Designing a minibinder against a Bacillota DNA helicase

Our site is marked by an arginine on a β-strand, offering a partner both backbone hydrogen bonds and a long, charged side chain. It belongs to a DNA helicase from Bacillota, of which our sequence may be a single domain.

The target: MPIIIRTKPFDTDFLLLTQKEQKQVLKALRFLADNPRHPSLQTHKIEDTPFIEAYANMDIRIIFERTSDTIILRAVGHHDVLKGL

The starting binder, 85 residues long: IDKLLQFNVLPDEKNGVDGFMALPPEDAEKLKKKAEEKGLSGTLFKSEDGKSVFVGFNAKSLDDAIKLGEEVSPEAVEEYLKKLQ

Co-folded model of the target and the binder:
């Protein structure tokens, strides 16, 4: 299983979410740790960036980078989360 | 950040309930080990500085999730139970 690291920007974003959204993100992160290809995540690389995007629900996106054994969580938020990157 | 100490449970329509705890690293490792002893997967999401960990786990019922959380942090579970009232 990969090592999952939370960055300070990710934590800040996460704390701004509602409790319901926070629960949805945590569930998505468990899927991401077990199987990044899980269909509900719709995991895909963002072209011309080092970032990968997965969905926690229809509105909430998780932005991360991946090395061979580490997932680095960079941001989480609604459709405009990429503007802060 | 005192608000990082939390315990939450939400229904998993397919597989019982999902429990989530934010804990100091020592307690997070304890929770992961106890979940694994019960045949559950526990996932750790470590902060960059290593001072806090989110733990996600699945349990068969709310009662099982509460028992597991209480073995690690009765304080966090107590705060959750207060919110249900």
């Amino acid at each position: 299983m990969p090592i999952i690291i939370r960055t300070k920007p990710f934590d800040t974003d996460f704390l701004l979410l509602t409790q319901k959204e926070q629960k949805q993100v945590l569930k998505a992160l468990r899927f991401l740790a077990d199987n990044p290809r899980h269909p509900s995540l719709q995991t895909h690389k963002i072209e011309d960036t080092p970032f990968i995007e997965a969905y926690a629900n229809m509105d909430i996106r998780i932005i991360f980078e991946r090395t061979s054994d580490t997932i680095i969580l960079r941001a989480v938020g609604h459709h405009d989360v990429l503007k802060g990157l | 950040i005192d608000k990082l100490l939390q315990f939450n449970v939400l229904p998993d329509e397919k597989n019982g309930v999902d429990g989530f705890m934010a804990l100091p690293p020592e307690d997070a490792e304890k929770l992961k080990k106890k979940a694994e002893e019960k045949g559950l997967s526990g996932t750790l999401f470590k902060s960059e500085d290593g001072k806090s960990v989110f733990v996600g786990f699945n349990a068969k019922s709310l009662d099982d999730a509460i028992k597991l959380g209480e073995e690690v942090s009765p304080e966090a579970v107590e705060e959750y139970l207060k919110k249900l009232q």

Every structure here is predicted, and every outcome comes from scoring a predicted interface, so nothing is measured.

That arginine is target R6. At the start, binder strand 3 pairs with the backbone of target I4 and R6, while binder F45 and F54 lie against the arginine. On a neighbouring target helix, L26 meets binder F20, and K27 and R30 form salt bridges with binder aspartates. Each variant makes one replacement in the best binder so far, which we call the incumbent.

Variant 1. We begin with K46→D, and the modelled interface deteriorates. In the incumbent, this strand 3 lysine bonds through its backbone to target I4 and R6; with aspartate, the binder cannot be placed reliably. Aspartate is poorly suited to β-strands and may unsettle the pairing. We keep the lysine.

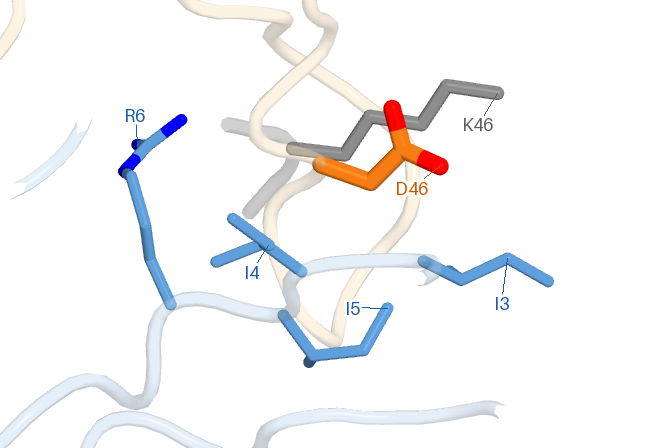
K46→D beside target I3, I4, I5 and R6, with the old side chain gray, the new one orange and target residues blue. Each close-up shows one of several predicted models, with close polar atoms joined by dashes; some don't hold up in repeat predictions, and the text doesn't count them.

Variant 2. One position along, S47→W is far inferior by the score. The serine only grazes target R6, and the tryptophan variant has no dependable docking arrangement. A reasonable inference is that a large ring cannot fit so near the paired strands. Serine stays.

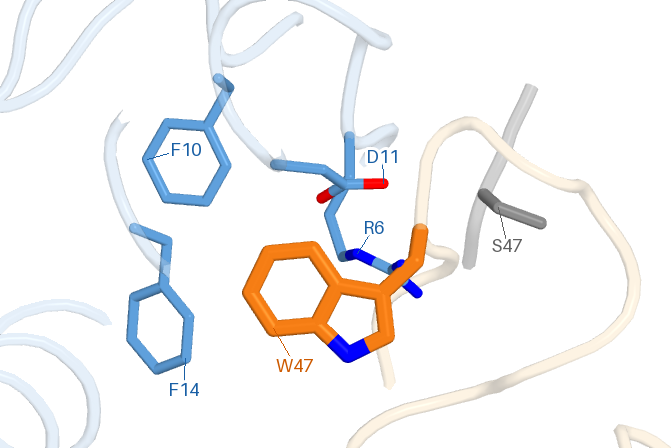
S47→W, with the variant laid onto the earlier pose, near target R6, F10, D11 and F14.

Variant 3. With F54→I, on strand 4, the modelled interface improves. Phenylalanine touches target R6 and L26, whereas isoleucine here touches only R6. Elsewhere, binder D2 gains a salt bridge to target R6, binder L5 reaches target L26, and binder E48 hydrogen-bonds to the backbone of target K8. A smaller, strand-friendly hydrophobic residue may let the surrounding surfaces settle together. This becomes the incumbent.

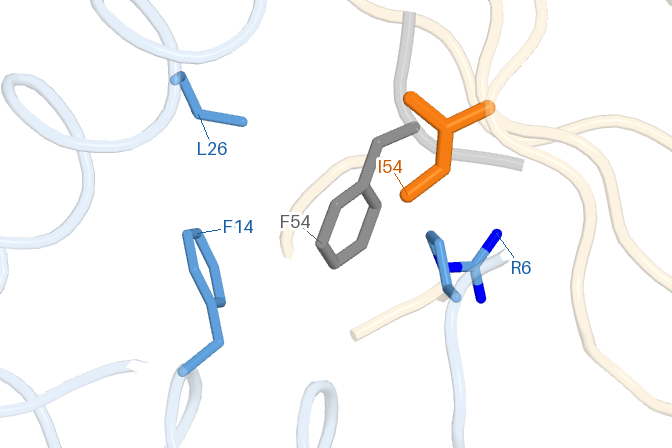
F54→I with target R6, F14 and L26.

Variant 4. At the binder's amino terminus, I1→N leaves the modelled interface about level. Isoleucine rests against target D11 and F14, while the polar asparagine finds no lasting partner. The salt bridge from binder D2 is among the other losses, but binder L4, N8 and F45 gain packing on target L15, K23 and R30, respectively. These changes may cancel, and the incumbent stands.

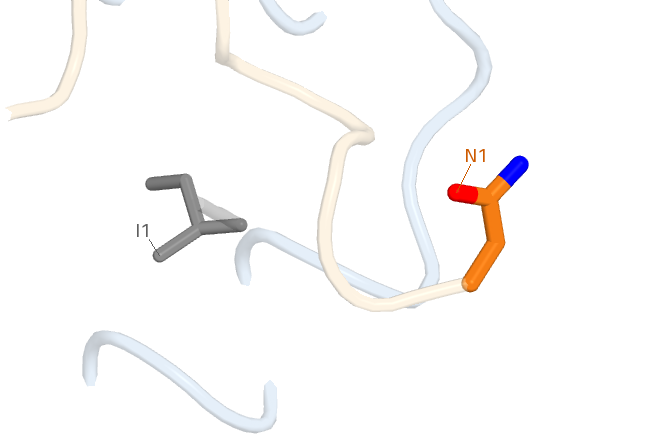
I1→N, with the old binder laid onto the new pose and no target residue near enough to draw.

Variant 5. At the same position, I1→V is roughly equivalent by the score. Valine preserves the contacts with target D11 and F14 and adds L15, while binder L4 reaches target Q22. Extra contacts, then, need not mean a better design. We retain isoleucine.

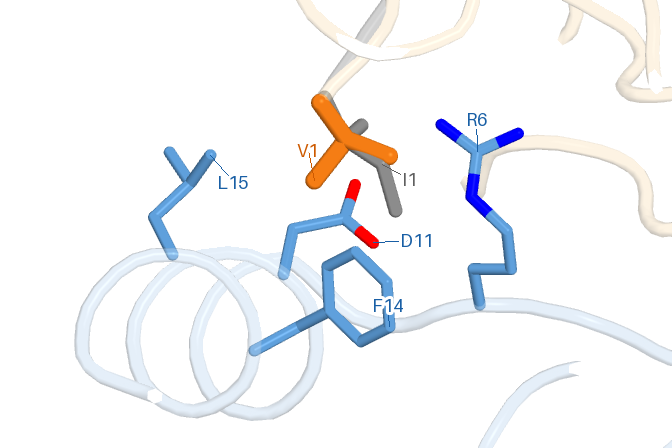
I1→V among target R6, D11, F14 and L15.

Variant 6. On strand 2, D18→E makes little difference to the score. Aspartate forms salt bridges with target K27 and R30; the longer glutamate merely leans on R30. Perhaps these bridges contribute little, or binder D12, which also pairs with target K27, cushions their loss. Aspartate remains.

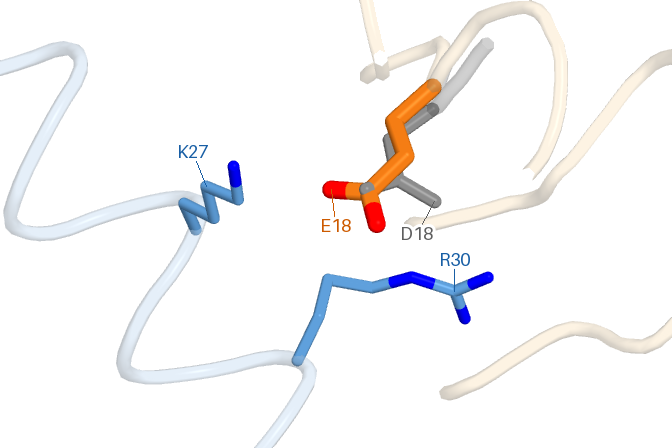
D18→E opposite target K27 and R30.

Variant 7. Back on strand 4, I54→E makes the modelled interface deteriorate sharply. Isoleucine lies against target R6, but with glutamate no trustworthy pose emerges. You might expect an acid to suit an arginine. This position, however, seems to need nonpolar packing, and burying a charge is costly. We stay with isoleucine.

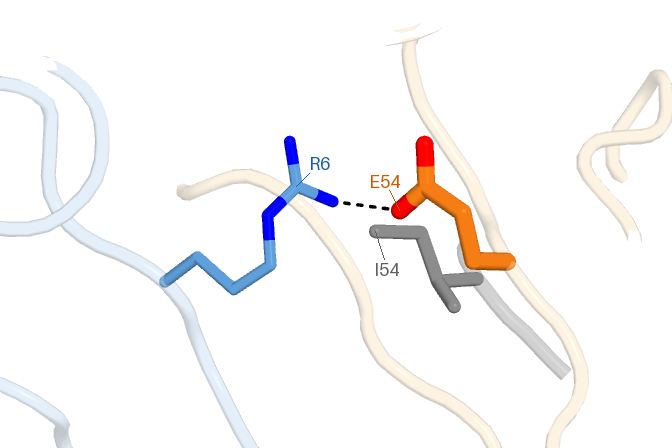
I54→E next to target R6.

Variant 8. Next comes A22→F, on strand 2, and it is superior by the score. Alanine has no consistent target contact, and the new ring only brushes target F14. The binder's amino-terminal loop also changes partners: I1 and D2 lose contacts, K3 gains a backbone hydrogen bond to target Q19, and L4 settles against target Q19 and Q22. The benefit may owe as much to that rearrangement as to the ring's own contact. We carry F22 forward.

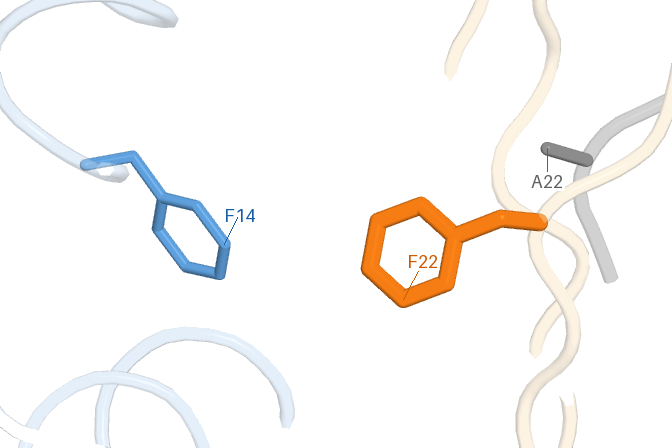
A22→F alongside target F14.

Variant 9. Within that loop, L4→V proves greatly inferior by the score. Leucine nestles among target F14, Q19, Q22 and K23, while valine holds on to none of them, and the bond from binder K3 to target Q19 disappears too. Valine is presumably too short to anchor the loop here. Leucine keeps its place.

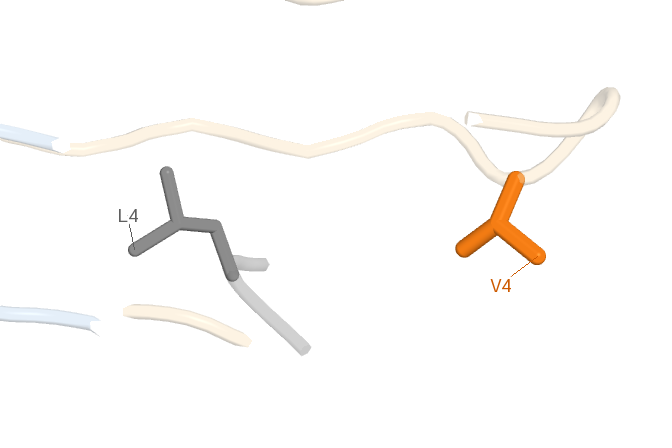
L4→V, with the old binder laid onto the new pose and no target residue within drawing distance.

Variant 10. With K46→E, the modelled interface deteriorates. The backbone bonds from strand 3 to target I4 and R6 survive, yet binder K3 and L4 lose contacts with the target helix. The local contacts do not explain this. Since both acids fare worse than lysine, negative charge may be unwelcome here, and the incumbent is unchanged.

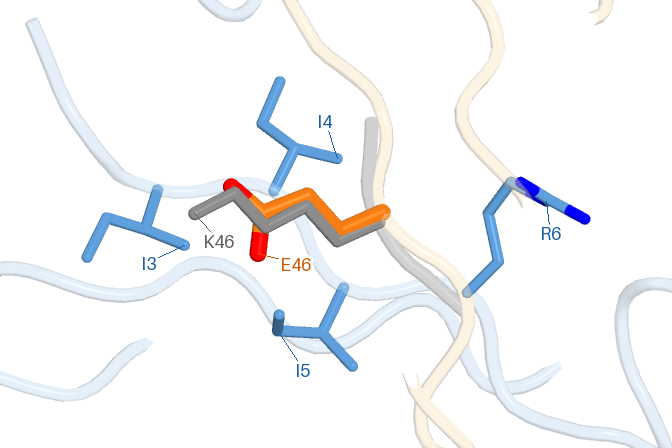
K46→E beside target I3, I4, I5 and R6.

Variant 11. On strand 4, S52→T adds a methyl group, and the modelled interface deteriorates severely. Threonine keeps serine's hydrogen bond to target R6 and also bonds to it through the backbone. Meanwhile, binder K3 and L4 lose contacts at target Q19 and Q22. The extra bulk may shift the binder enough to loosen that loop. We keep serine.

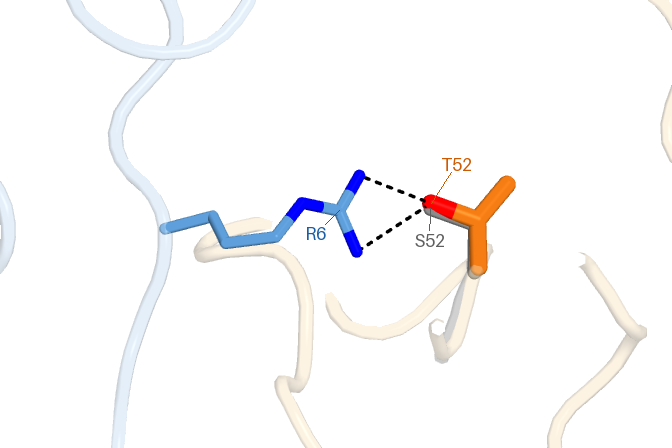
S52→T next to target R6.

Variant 12. The charge reversal D2→K, in the amino-terminal loop, is superior by the score. Aspartate skims target Q19 and Q22, and lysine touches target L15 and Q22 just as lightly. No new salt bridge appears, so the contacts leave the gain unexplained. The lysine variant becomes our incumbent.

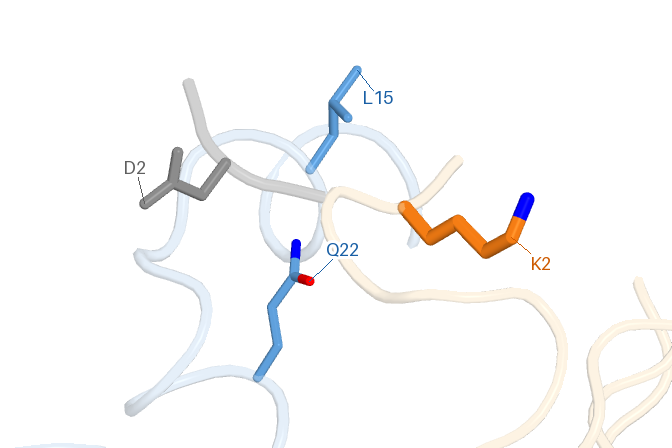
D2→K near target L15 and Q22, with the old binder laid onto the new pose.

Variant 13. We revisit I1→V in this incumbent, and it is inferior by the score. Isoleucine contacts target D11, whereas valine sits against target L16 and T18. Binder E48 and S52 also lose hydrogen bonds to target K8 and R6, respectively. The same replacement is neutral in variant 5, which suggests that its effect depends on the loop's surroundings. Isoleucine stays.

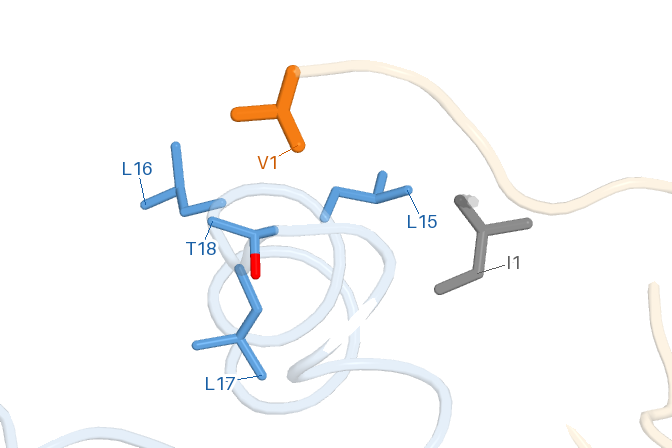
I1→V near target L15, L16, L17 and T18, with the old binder laid onto the new pose.

Variant 14. Further along the loop, K3→D causes the modelled interface to deteriorate. Lysine lies along target L17 and Q22, hydrogen-bonds to the backbone of L16 and L17, and uses its own backbone to bond with Q19 and Q22. Aspartate retains only the Q19 bond. Its short side chain cannot donate hydrogen bonds to backbone carbonyls, which probably accounts for the decline. We retain lysine.

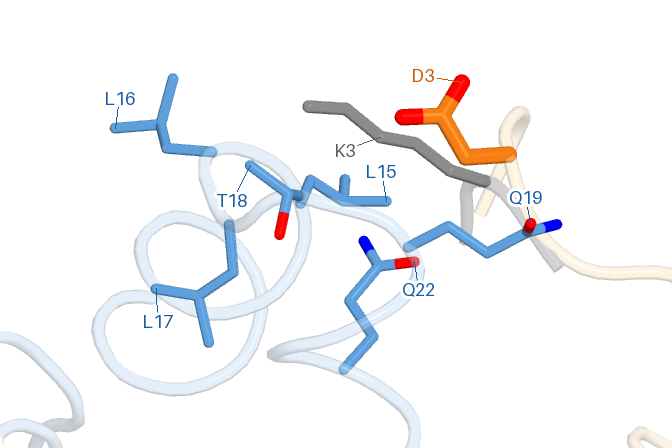
K3→D among target L16, L17, Q19, Q22 and their neighbours.

Variant 15. On strand 2, F20→V comes out far inferior by the score. Both residues touch target L26, but with valine the binder shifts, and its K3 and L4 lose contacts at target Q19 and Q22. The ring's bulk may prop the binder in an orientation that lets the loop engage. Phenylalanine remains.

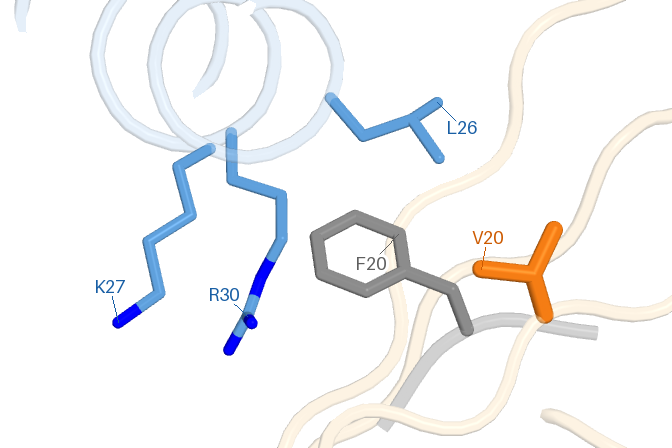
F20→V facing target L26, K27 and R30.

Variant 16. With I54→V, the modelled interface deteriorates. In this incumbent, the strand 4 isoleucine spans target R6 and L26, while valine reaches only R6. Binder P11 also loses its bond to target K27, and binder F45 its contact with target A33. Taken with phenylalanine and glutamate, this points to a nonpolar space that isoleucine fits best. We keep it.

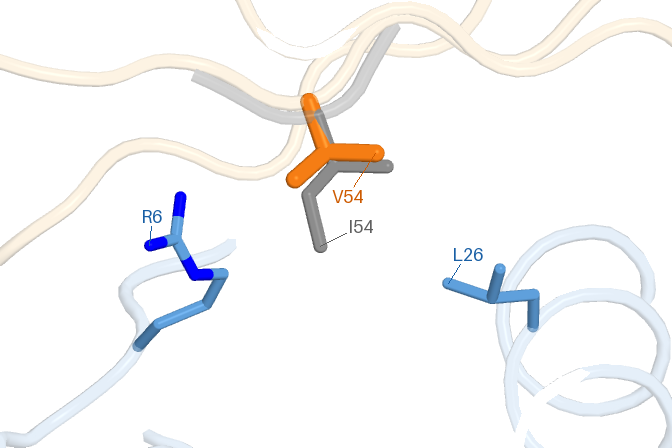
I54→V with target R6 and L26.

The best design overall is variant 12, carrying D2→K + A22→F + F54→I. It is far superior to the start by the score, and its interface is predicted with confidence.

Its sequence: IKKLLQFNVLPDEKNGVDGFMFLPPEDAEKLKKKAEEKGLSGTLFKSEDGKSVIVGFNAKSLDDAIKLGEEVSPEAVEEYLKKLQ

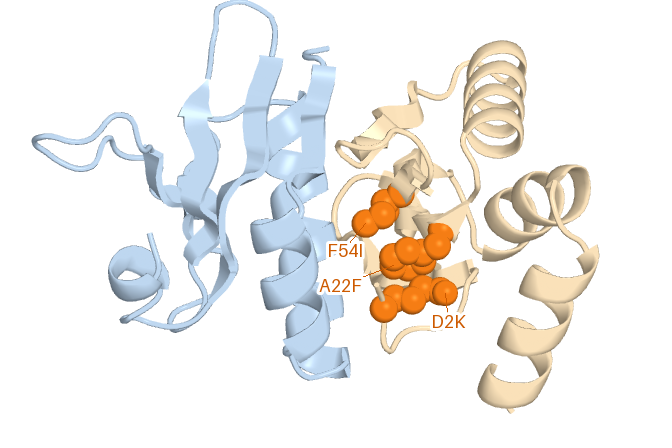
The final complex, with the target pale blue, the binder pale orange and side chains that differ from the start as orange spheres.

So what does this target want? The predictions favor a binder that pairs its backbone with target I4 and R6 through K46 and E48, and surrounds the arginine with F45, a small S52 and a medium-sized hydrophobic I54. They favor aromatic rings at binder positions 20 and 22, facing target L26 and F14. In the binder's amino-terminal loop, they prefer isoleucine at 1, lysines at 2 and 3, and leucine at 4, with the last two engaging the target around Q19 and Q22. Binder D12 and D18 complement target K27 and R30, although glutamate is tolerated at 18.

On the binder, the predictions argue against acids at 3, 46 and 54, added bulk at 47 and 52, and trimming 4, 20 or 54 to valine. Above all, they favor keeping the strand pairing and the loop engaged together, since a replacement can preserve its own contacts while the loop loses its hold.